The target was a protein-tyrosine-phosphatase from a Gemmatimonadaceae bacterium: MNVLFVCTGNTCRSPLAENFAKASAAKRGMRDFTATSAGTNAWDGSPASDGALLVGMERQLDLGAHRSRKLTRDMVAAADLILVMSAAHLEPVRQLGGGGKVHLIDEYGSDGGSSEGVSDPFGGELDSYREAADSLERAISGMFDRLAR

The starting design was a 94-residue minibinder: DEIDEEVERIIKKFEKLLEFLAEVKNNVKEKKEEEGDEEDLEKWLEKFKDLFEKIVSRNADKYLAGEKDPERRKKIKKKVIEKLIEKFKELLEQ

The two are predicted to dock like this:
């Protein structure tokens, strides 16, 4: 199972989601699981934002090796599941061939119980990054529960 | 002097980051002390120090992008980093 997480810049929400998913898969003993991330309007090679790095460290996630990637058609084709952070990301992914495998992350993780996405913490206070991390952790826990059914 | 004024201007831009760092350190320290895992706390603090230094260097580069004189930019950056490392060491001792 190859999951691709997508936000705009690939420096905040999607690297957090990627690393939450990797940590959760390892804790669950899932050997056939991969997570990656990319951005719909990203430059290649940028580190995770300061807020994402710090909230990651607070949650025992080391985002220090993360380098941003611009979303490509090949990445979309290689993914089994694509989870976007907001509704605005759906159309760019679909234009690259995402089809029926692209979903809003909180909607997928709640099986339709929530569909507001995860707010962009970029440029905000520490609490904004914590709120995004809480939302992502809940959504990713629900993703694994759904995948296990 | 003019360099010292610029150093202080840039240091002020780090006030929010330093508050952020203090809060993160205190939260993690409290949790790990409740769990009784002092060795894990020390390893985490080493990683946290490394992260701090990287974040400070990148933000200092950003704040100095407008300084066109390479030698002046280098001198200001060095002073900024030295002062912020001192503040960080005080943070870790609390």
């Amino acid at each position: 199972m190859n999951v691709l997480f997508v936000c705009t810049g690939n420096t905040c929400r999607s690297p957090l989601a990627e690393n939450f998913a990797k940590a959760s898969a390892a804790k669950r003993g899932m050997r056939d699981f991969t997570a990656t991330s990319a951005g719909t309007n990203a430059w290649d090679g940028s580190p995770a934002s300061d807020g994402a790095l710090l909230v990651g460290m607070e949650r025992q996630l080391d985002l220090g090796a993360h380098r941003s990637r611009k979303l490509t058609r090949d990445m979309v084709a290689a993914a089994d599941l694509i989870l976007v952070m907001s509704a605005a990301h759906l159309e760019p992914v679909r234009q690259l061939g995402g089809g029926g495998k692209v979903h809003l992350i909180d909607e997928y993780g709640s099986d339709g119980g929530s569909s507001e996405g995860v707010s962009d913490p970029f440029g905000g206070e520490l609490d904004s990054y914590r709120e995004a991390a809480d939302s992502l952790e809940r959504a990713i826990s629900g993703m694994f529960d759904r995948l296990a059914r | 002097d003019e360099i010292d004024e610029e150093v202080e201007r840039i240091i002020k831009k780090f006030e929010k980051l330093l508050e952020f760092l203090a809060e993160v350190k205190n939260n993690v320290k409290e949790k790990k002390e409740e769990e009784g895992d002092e060795e894990d706390l020390e390893k985490w603090l080493e990683k946290f120090k490394d992260l701090f230094e990287k974040i400070v260097s990148r933000n200092a580069d950003k704040y100095l992008a407008g300084e066109k004189d390479p030698e002046r930019r280098k001198k200001i950056k060095k002073k900024v980093i030295e002062k912020l490392i001192e503040k960080f060491k005080e943070l870790l001792e609390q």

The site on the target combined a hydrophobic patch (Leu53, Leu54, Met57 and Leu126) with acidic residues (Asp50, Glu58 and Glu125) and the basic Arg130. Binder helix 1 met it through positions 16 to 28, and helix 2 through positions 44 to 59. All structures and binding effects described here were computed rather than measured, and may be mistaken. Each design was made from the best design so far, and substitutions were carried forward only where stated.

## Design 1: W44V

Binder Trp44 lay against the target's Met57 and hydrogen-bonded to its backbone. With valine there, the design came out behind in the prediction. Val44 made no lasting contact, probably because it was too short, and its side chain had no hydrogen-bond donor.

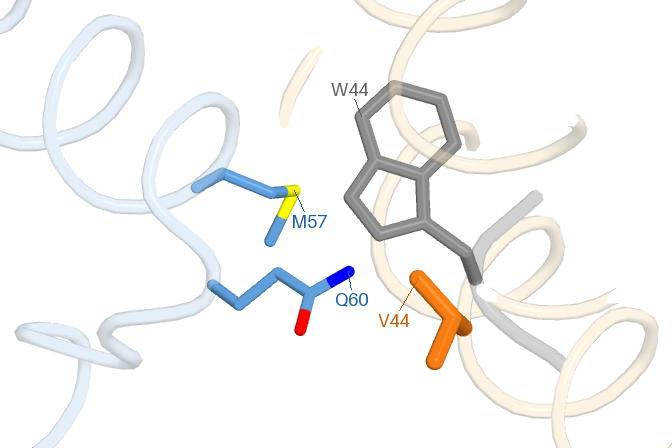
W44V near target Met57 and Gln60, with the old side chain gray, the new one orange and target residues blue. The close-ups each come from a single predicted structure, whose polar contacts are dashed; the text follows the consensus of the predictions, so the two can differ.

## Design 2: K47F/F48L

Binder Lys47 and Phe48 only grazed the target, both at Met57 and the latter also at Leu54. Predicted affinity was much lower after the double substitution. Both new side chains rested on Met57, and Phe47 reached target Asp62, but binder Trp44 lost its hydrogen bond and Leu51 its contact with Met57. Repacking may have displaced more valuable interactions, though neither substitution was tested alone.

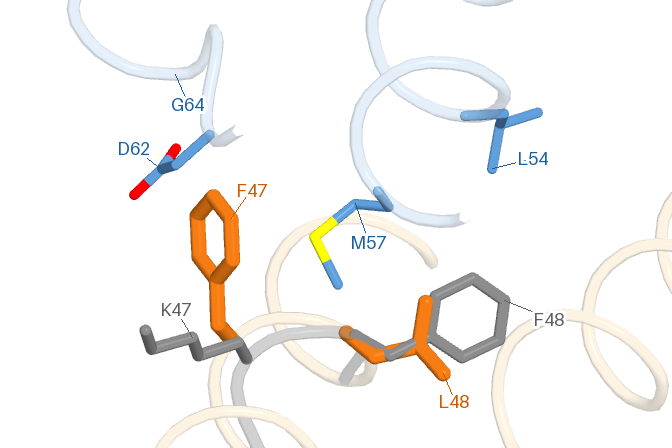
K47F/F48L with target Leu54, Met57 and Asp62.

## Design 3: I55W

Binder Ile55 sat against target Asp50 and Leu54. Tryptophan in its place was predicted to destabilize the complex greatly. Trp55 touched only Asp50, the binder shifted, and its Lys16 lost a salt bridge to target Glu125. The indole was probably too bulky for this space.

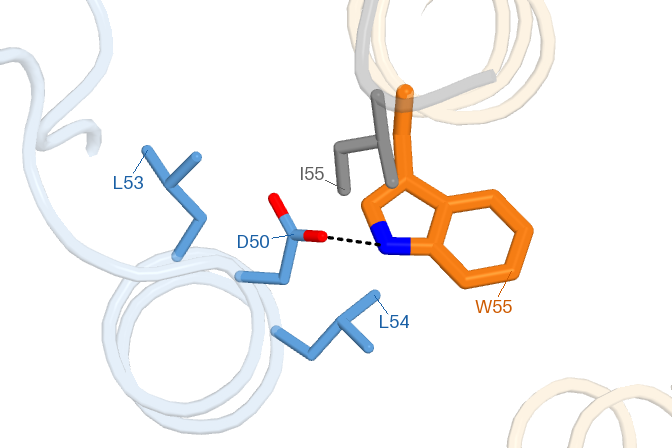
I55W beside target Asp50, Leu53 and Leu54.

## Design 4: K32T/I55T

Threonine replaced both binder Lys32, which brushed target Gln60, and Ile55, the neighbor of target Asp50 and Leu54. Predicted affinity fell. Thr32 had no stable contact and Thr55 only skimmed its partners, although new packing appeared elsewhere. Lost hydrophobic surface at position 55 was a plausible cause, inseparable here from K32T.

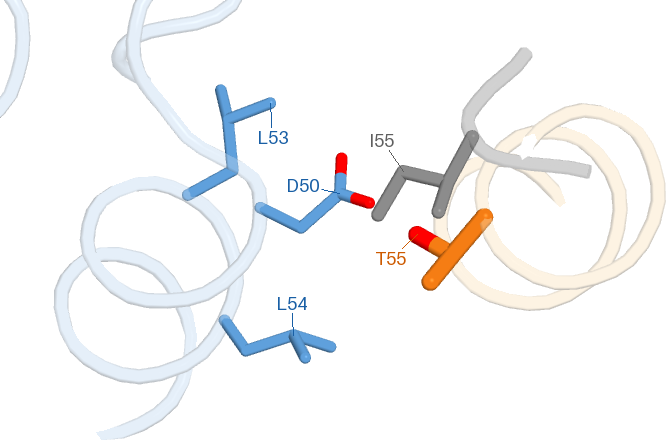
I55T beside target Asp50, Leu53 and Leu54.

## Design 5: V28H/L51Y

Binder Val28 touched target Glu58, while Leu51 covered target Leu53 and Met57. Substituting both put the design behind in the prediction. His28 lost touch with the target. Tyr51 kept Met57 but left Leu53, hydrogen-bonding to target Asp62 and the Gly64 backbone. Such bonds compete with water and may not have repaid the packing lost at the two positions.

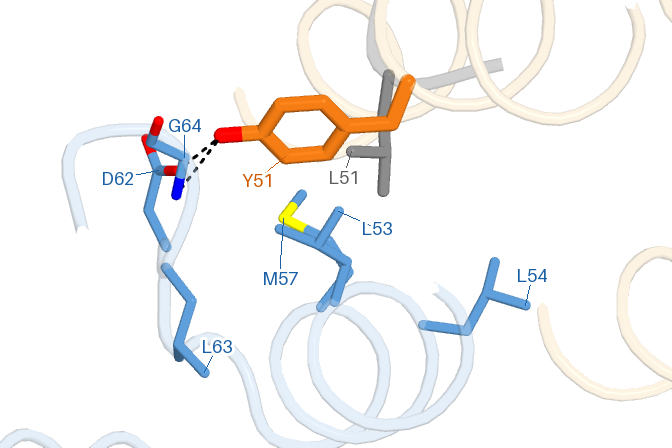
L51Y with target Leu53, Met57, Asp62 and Gly64.

## Design 6: N27F

Binder Asn27 formed a hydrogen bond with target Glu58. Phenylalanine lowered the predicted affinity. The ring made only glancing contact with target Gln60, and binder Val24 came away from Glu58, suggesting that the carboxylate was better served by a polar partner.

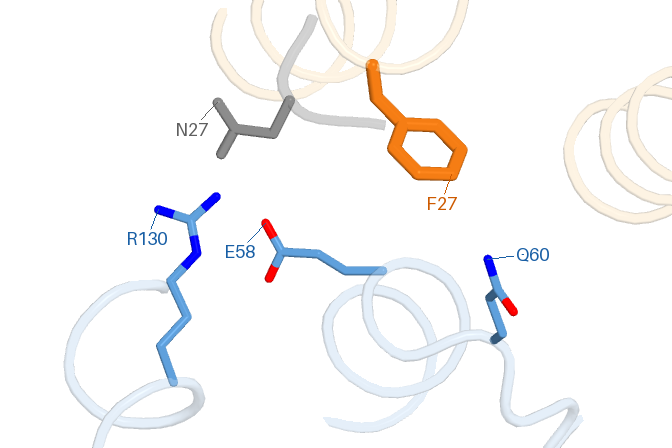
N27F near target Glu58, Gln60 and Arg130.

## Design 7: I55K

Lysine took the place of binder Ile55 against target Asp50 and Leu54. This design came out far behind in the prediction. It could not be placed reliably on the target, so its contacts were unknown. Burying a charge beside Leu54 may have cost more than pairing with Asp50 could return.

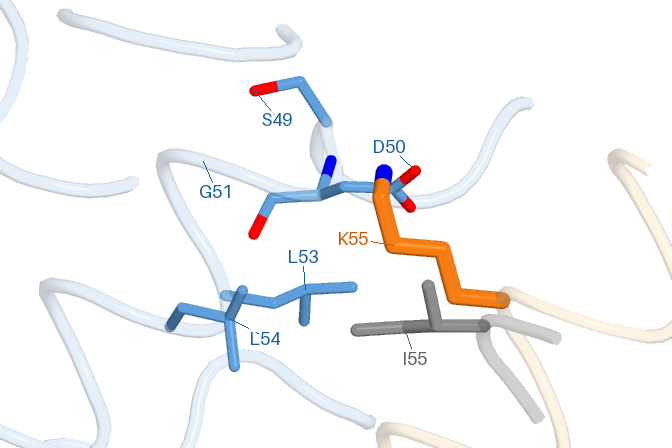
I55K laid onto the earlier design's pose, near target Asp50, Leu53 and Leu54.

## Design 8: I55L

Binder Ile55, in contact with target Asp50 and Leu54, became its isomer leucine. Predicted affinity was higher, and I55L was carried forward. Leu55 kept both contacts, while binder Phe20, Val24 and Lys47 gained packing against target Glu125, Leu54 and Met57, respectively. Moving the branch point while preserving size and hydrophobicity apparently let both helices settle more closely.

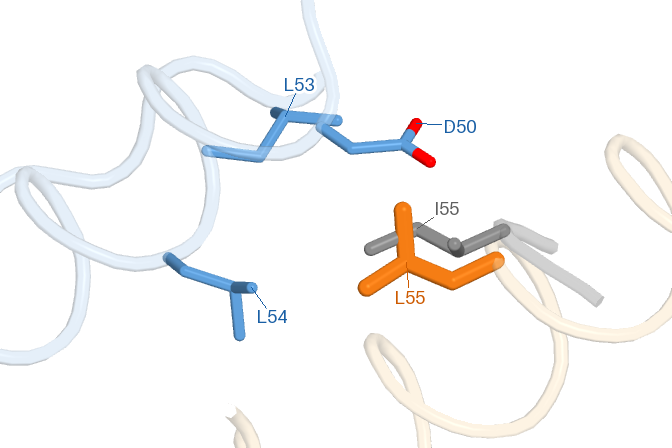
I55L beside target Asp50, Leu53 and Leu54.

## Design 9: L51K

Binder Leu51 rested on target Leu53 and Met57. Lysine there was predicted to destabilize the complex severely. No dependable binding arrangement emerged, plausibly because a charged group was poorly suited to the hydrophobic patch.

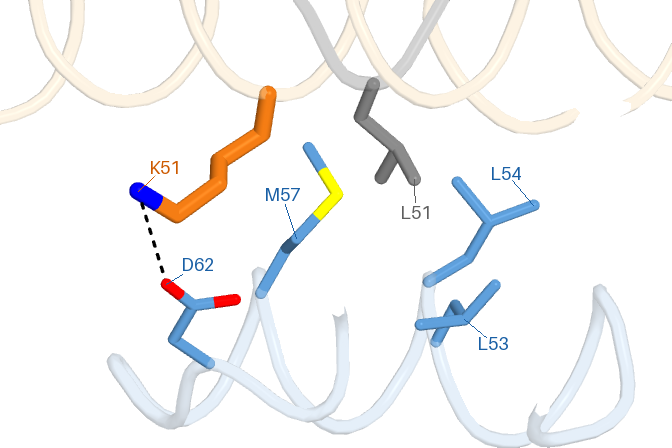
L51K with target Leu53, Leu54, Met57 and Asp62.

## Design 10: E23L/F48Q

Binder Glu23 formed a salt bridge with target Arg130, and Phe48 now leaned on target Met57. Replacing both gave much lower predicted affinity. The binder's position became uncertain. The pair removed both a polar partner for Arg130 and nonpolar cover for Met57, and either loss could have been responsible.

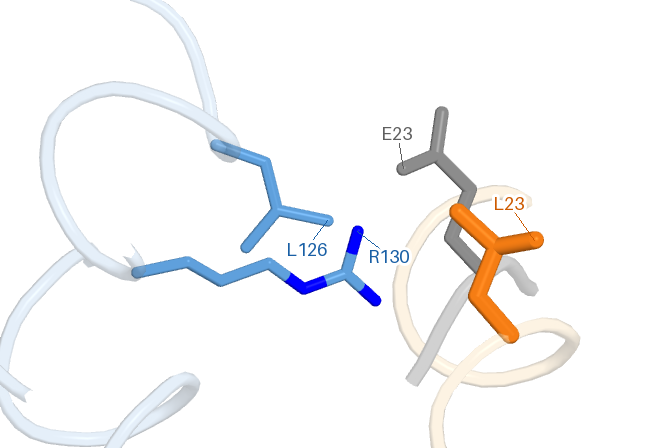
E23L near target Leu126 and Arg130.

## Design 11: L51F

Phenylalanine replaced binder Leu51 over target Leu53 and Met57. The design came out about level with the best design so far in the prediction and was not kept. Phe51 retained both contacts and added target Leu54, while binder Lys47 left Met57. The gain and loss may have cancelled.

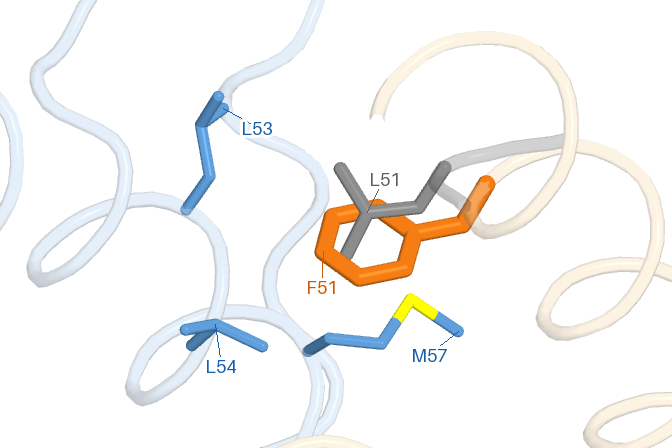
L51F with target Leu53, Leu54 and Met57.

## Design 12: F20D

Binder Phe20 lay against target Leu54, Glu125 and Leu126. Aspartate there was predicted to stabilize the complex greatly, and F20D joined I55L. Asp20 touched only Leu126, and binder Val24 lost contact with Leu54. These contacts did not explain the gain, which was unusual for an acid replacing a ring beside hydrophobic and acidic residues.

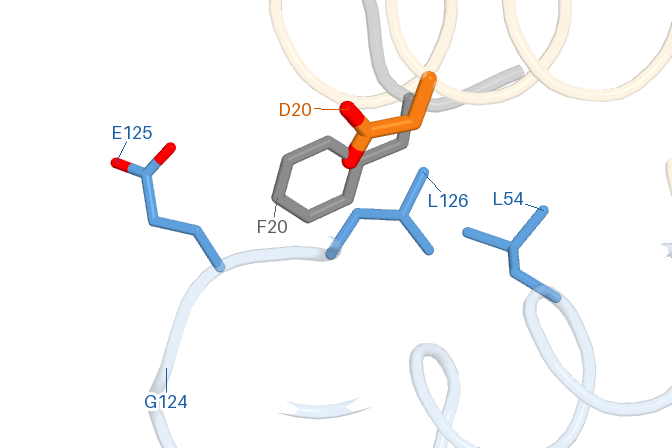
F20D near target Leu54, Glu125 and Leu126.

## Design 13: E23N/L51F

Binder Glu23 still paired with target Arg130, and Leu51 now touched target Leu53, Leu54 and Met57. The double substitution came out ahead in the prediction and was carried forward. Asn23 hydrogen-bonded to Arg130 and met target Leu126, while Phe51 kept leucine's partners. Binder Asp20 and Val24 closed onto Leu54, and Val24 also reached Leu126. Removing a negative charge near Asp20 may have helped. L51F alone had made little difference, but that was before F20D, so the credit could not be assigned securely.

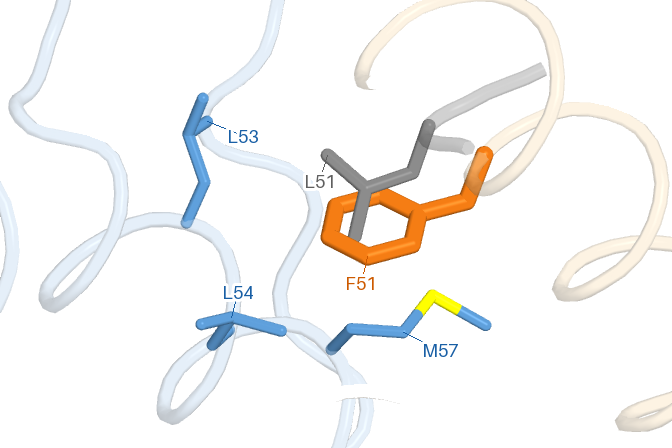
L51F beside target Leu53, Leu54 and Met57.

## Design 14: N23Q/N59K

Binder Asn23 touched target Leu126 and hydrogen-bonded to Arg130, while binder Asn59 hydrogen-bonded to target Asp50. With both substituted, predicted affinity was lower. Gln23 kept Leu126 but lost the hydrogen bond. Lys59 made a salt bridge with Asp50, yet binder Leu55 left target Leu54, and binder Arg58 lost its bond to the target's Ala48 backbone. One or both longer side chains probably disturbed the fit.

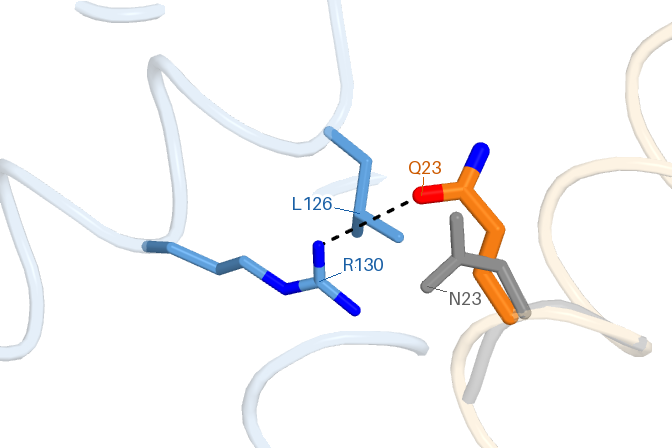
N23Q near target Leu126 and Arg130.

## Design 15: N59D

Binder Asn59, the hydrogen-bond partner of target Asp50, became aspartate. This was predicted to destabilize the complex. Two negative charges now lay close together, and binder Leu55 lost contact with target Leu54. Since the side chain's size hardly changed, repulsion and the lost bond were the likely causes.

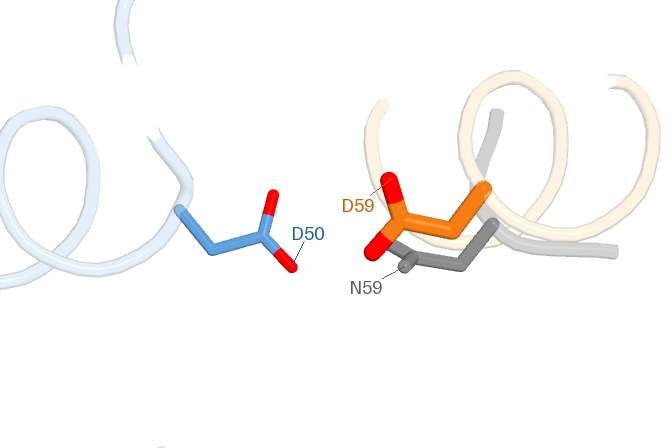
N59D beside target Asp50.

## Design 16: F48A

Binder Phe48, resting on target Met57, was shortened to alanine. The design fell far behind in the prediction. Ala48 scarcely reached Met57, and binder Asp20, Val24 and Phe51 all lost contact with target Leu54. The ring therefore seemed to support packing across both helices.

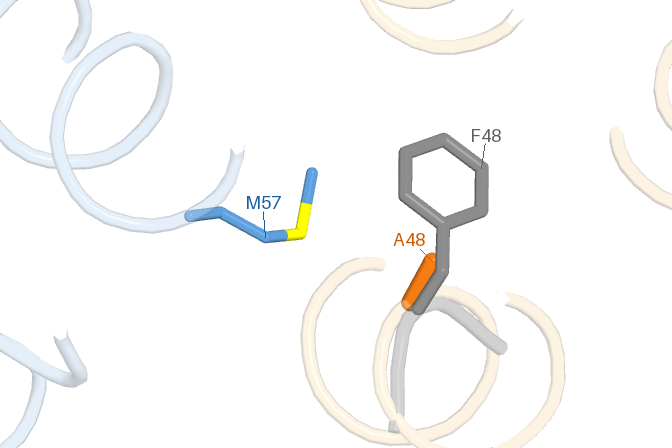
F48A beside target Met57.

## Design 17: L21F

Binder Leu21 touched target Leu54. Enlarging it to phenylalanine reduced the predicted affinity. Phe21 kept that contact and binder Phe48 gained it, but Asp20 and Leu55 lost theirs, and Arg58 gave up its bond to target Ala48. The larger ring may have crowded its neighbors.

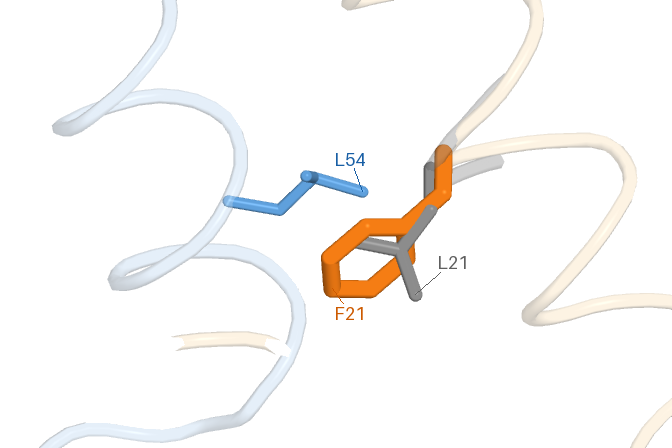
L21F beside target Leu54.

## Design 18: L17I/W44H

Binder Leu17 lightly touched target Asp50 and Leu54, while Trp44 held target Met57 by packing and a backbone hydrogen bond. Together, the substitutions were predicted to destabilize the complex greatly. Ile17 only brushed Asp50. His44 preserved the bond but lay against target Glu58 and Gln60 instead, and binder Asp20, Val24 and Leu55 all left Leu54. The hydrogen bond apparently could not compensate for lost packing, which either substitution might have caused.

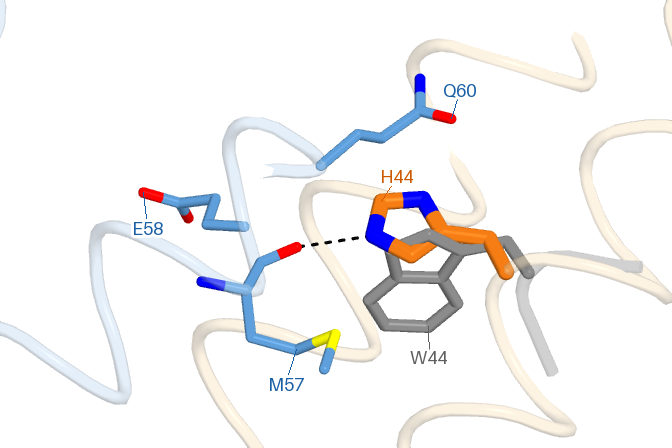
W44H with target Met57, Glu58 and Gln60.

## The resulting binder

Design 13 was the best overall. It carried F20D/E23N/L51F/I55L and had a confidently modelled interface, with much higher predicted affinity than the starting design.

Its sequence was: DEIDEEVERIIKKFEKLLEDLANVKNNVKEKKEEEGDEEDLEKWLEKFKDFFEKLVSRNADKYLAGEKDPERRKKIKKKVIEKLIEKFKELLEQ

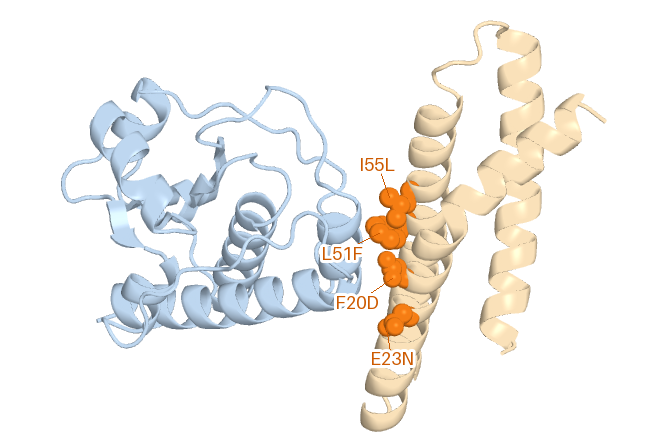
The final complex, with the target pale blue, the binder pale orange and the substituted side chains as orange spheres.

On binder helix 2, the predictions favored hydrophobic cover for target Leu53, Leu54 and Met57. This meant tryptophan at 44 for both packing and a backbone hydrogen bond, phenylalanine at 48, leucine or phenylalanine at 51, and leucine at 55. Helix 1 added the aliphatic Leu21, Val24 and Val28, while aspartate was strongly preferred to phenylalanine at 20 for reasons that remained unclear.

Around this core, the favored design used short, neutral amides: Asn23, Asn27 and Asn59 hydrogen-bonded to target Arg130, Glu58 and Asp50, respectively. Binder Lys16 and Arg58 formed salt bridges with target Glu125 and Asp50, although neither was varied. The predictions disfavored lysine at binder positions 51 and 55, smaller residues at 44 and 48, aromatic rings at 21, 27 and 55, and an acid at 59 facing the target's Asp50.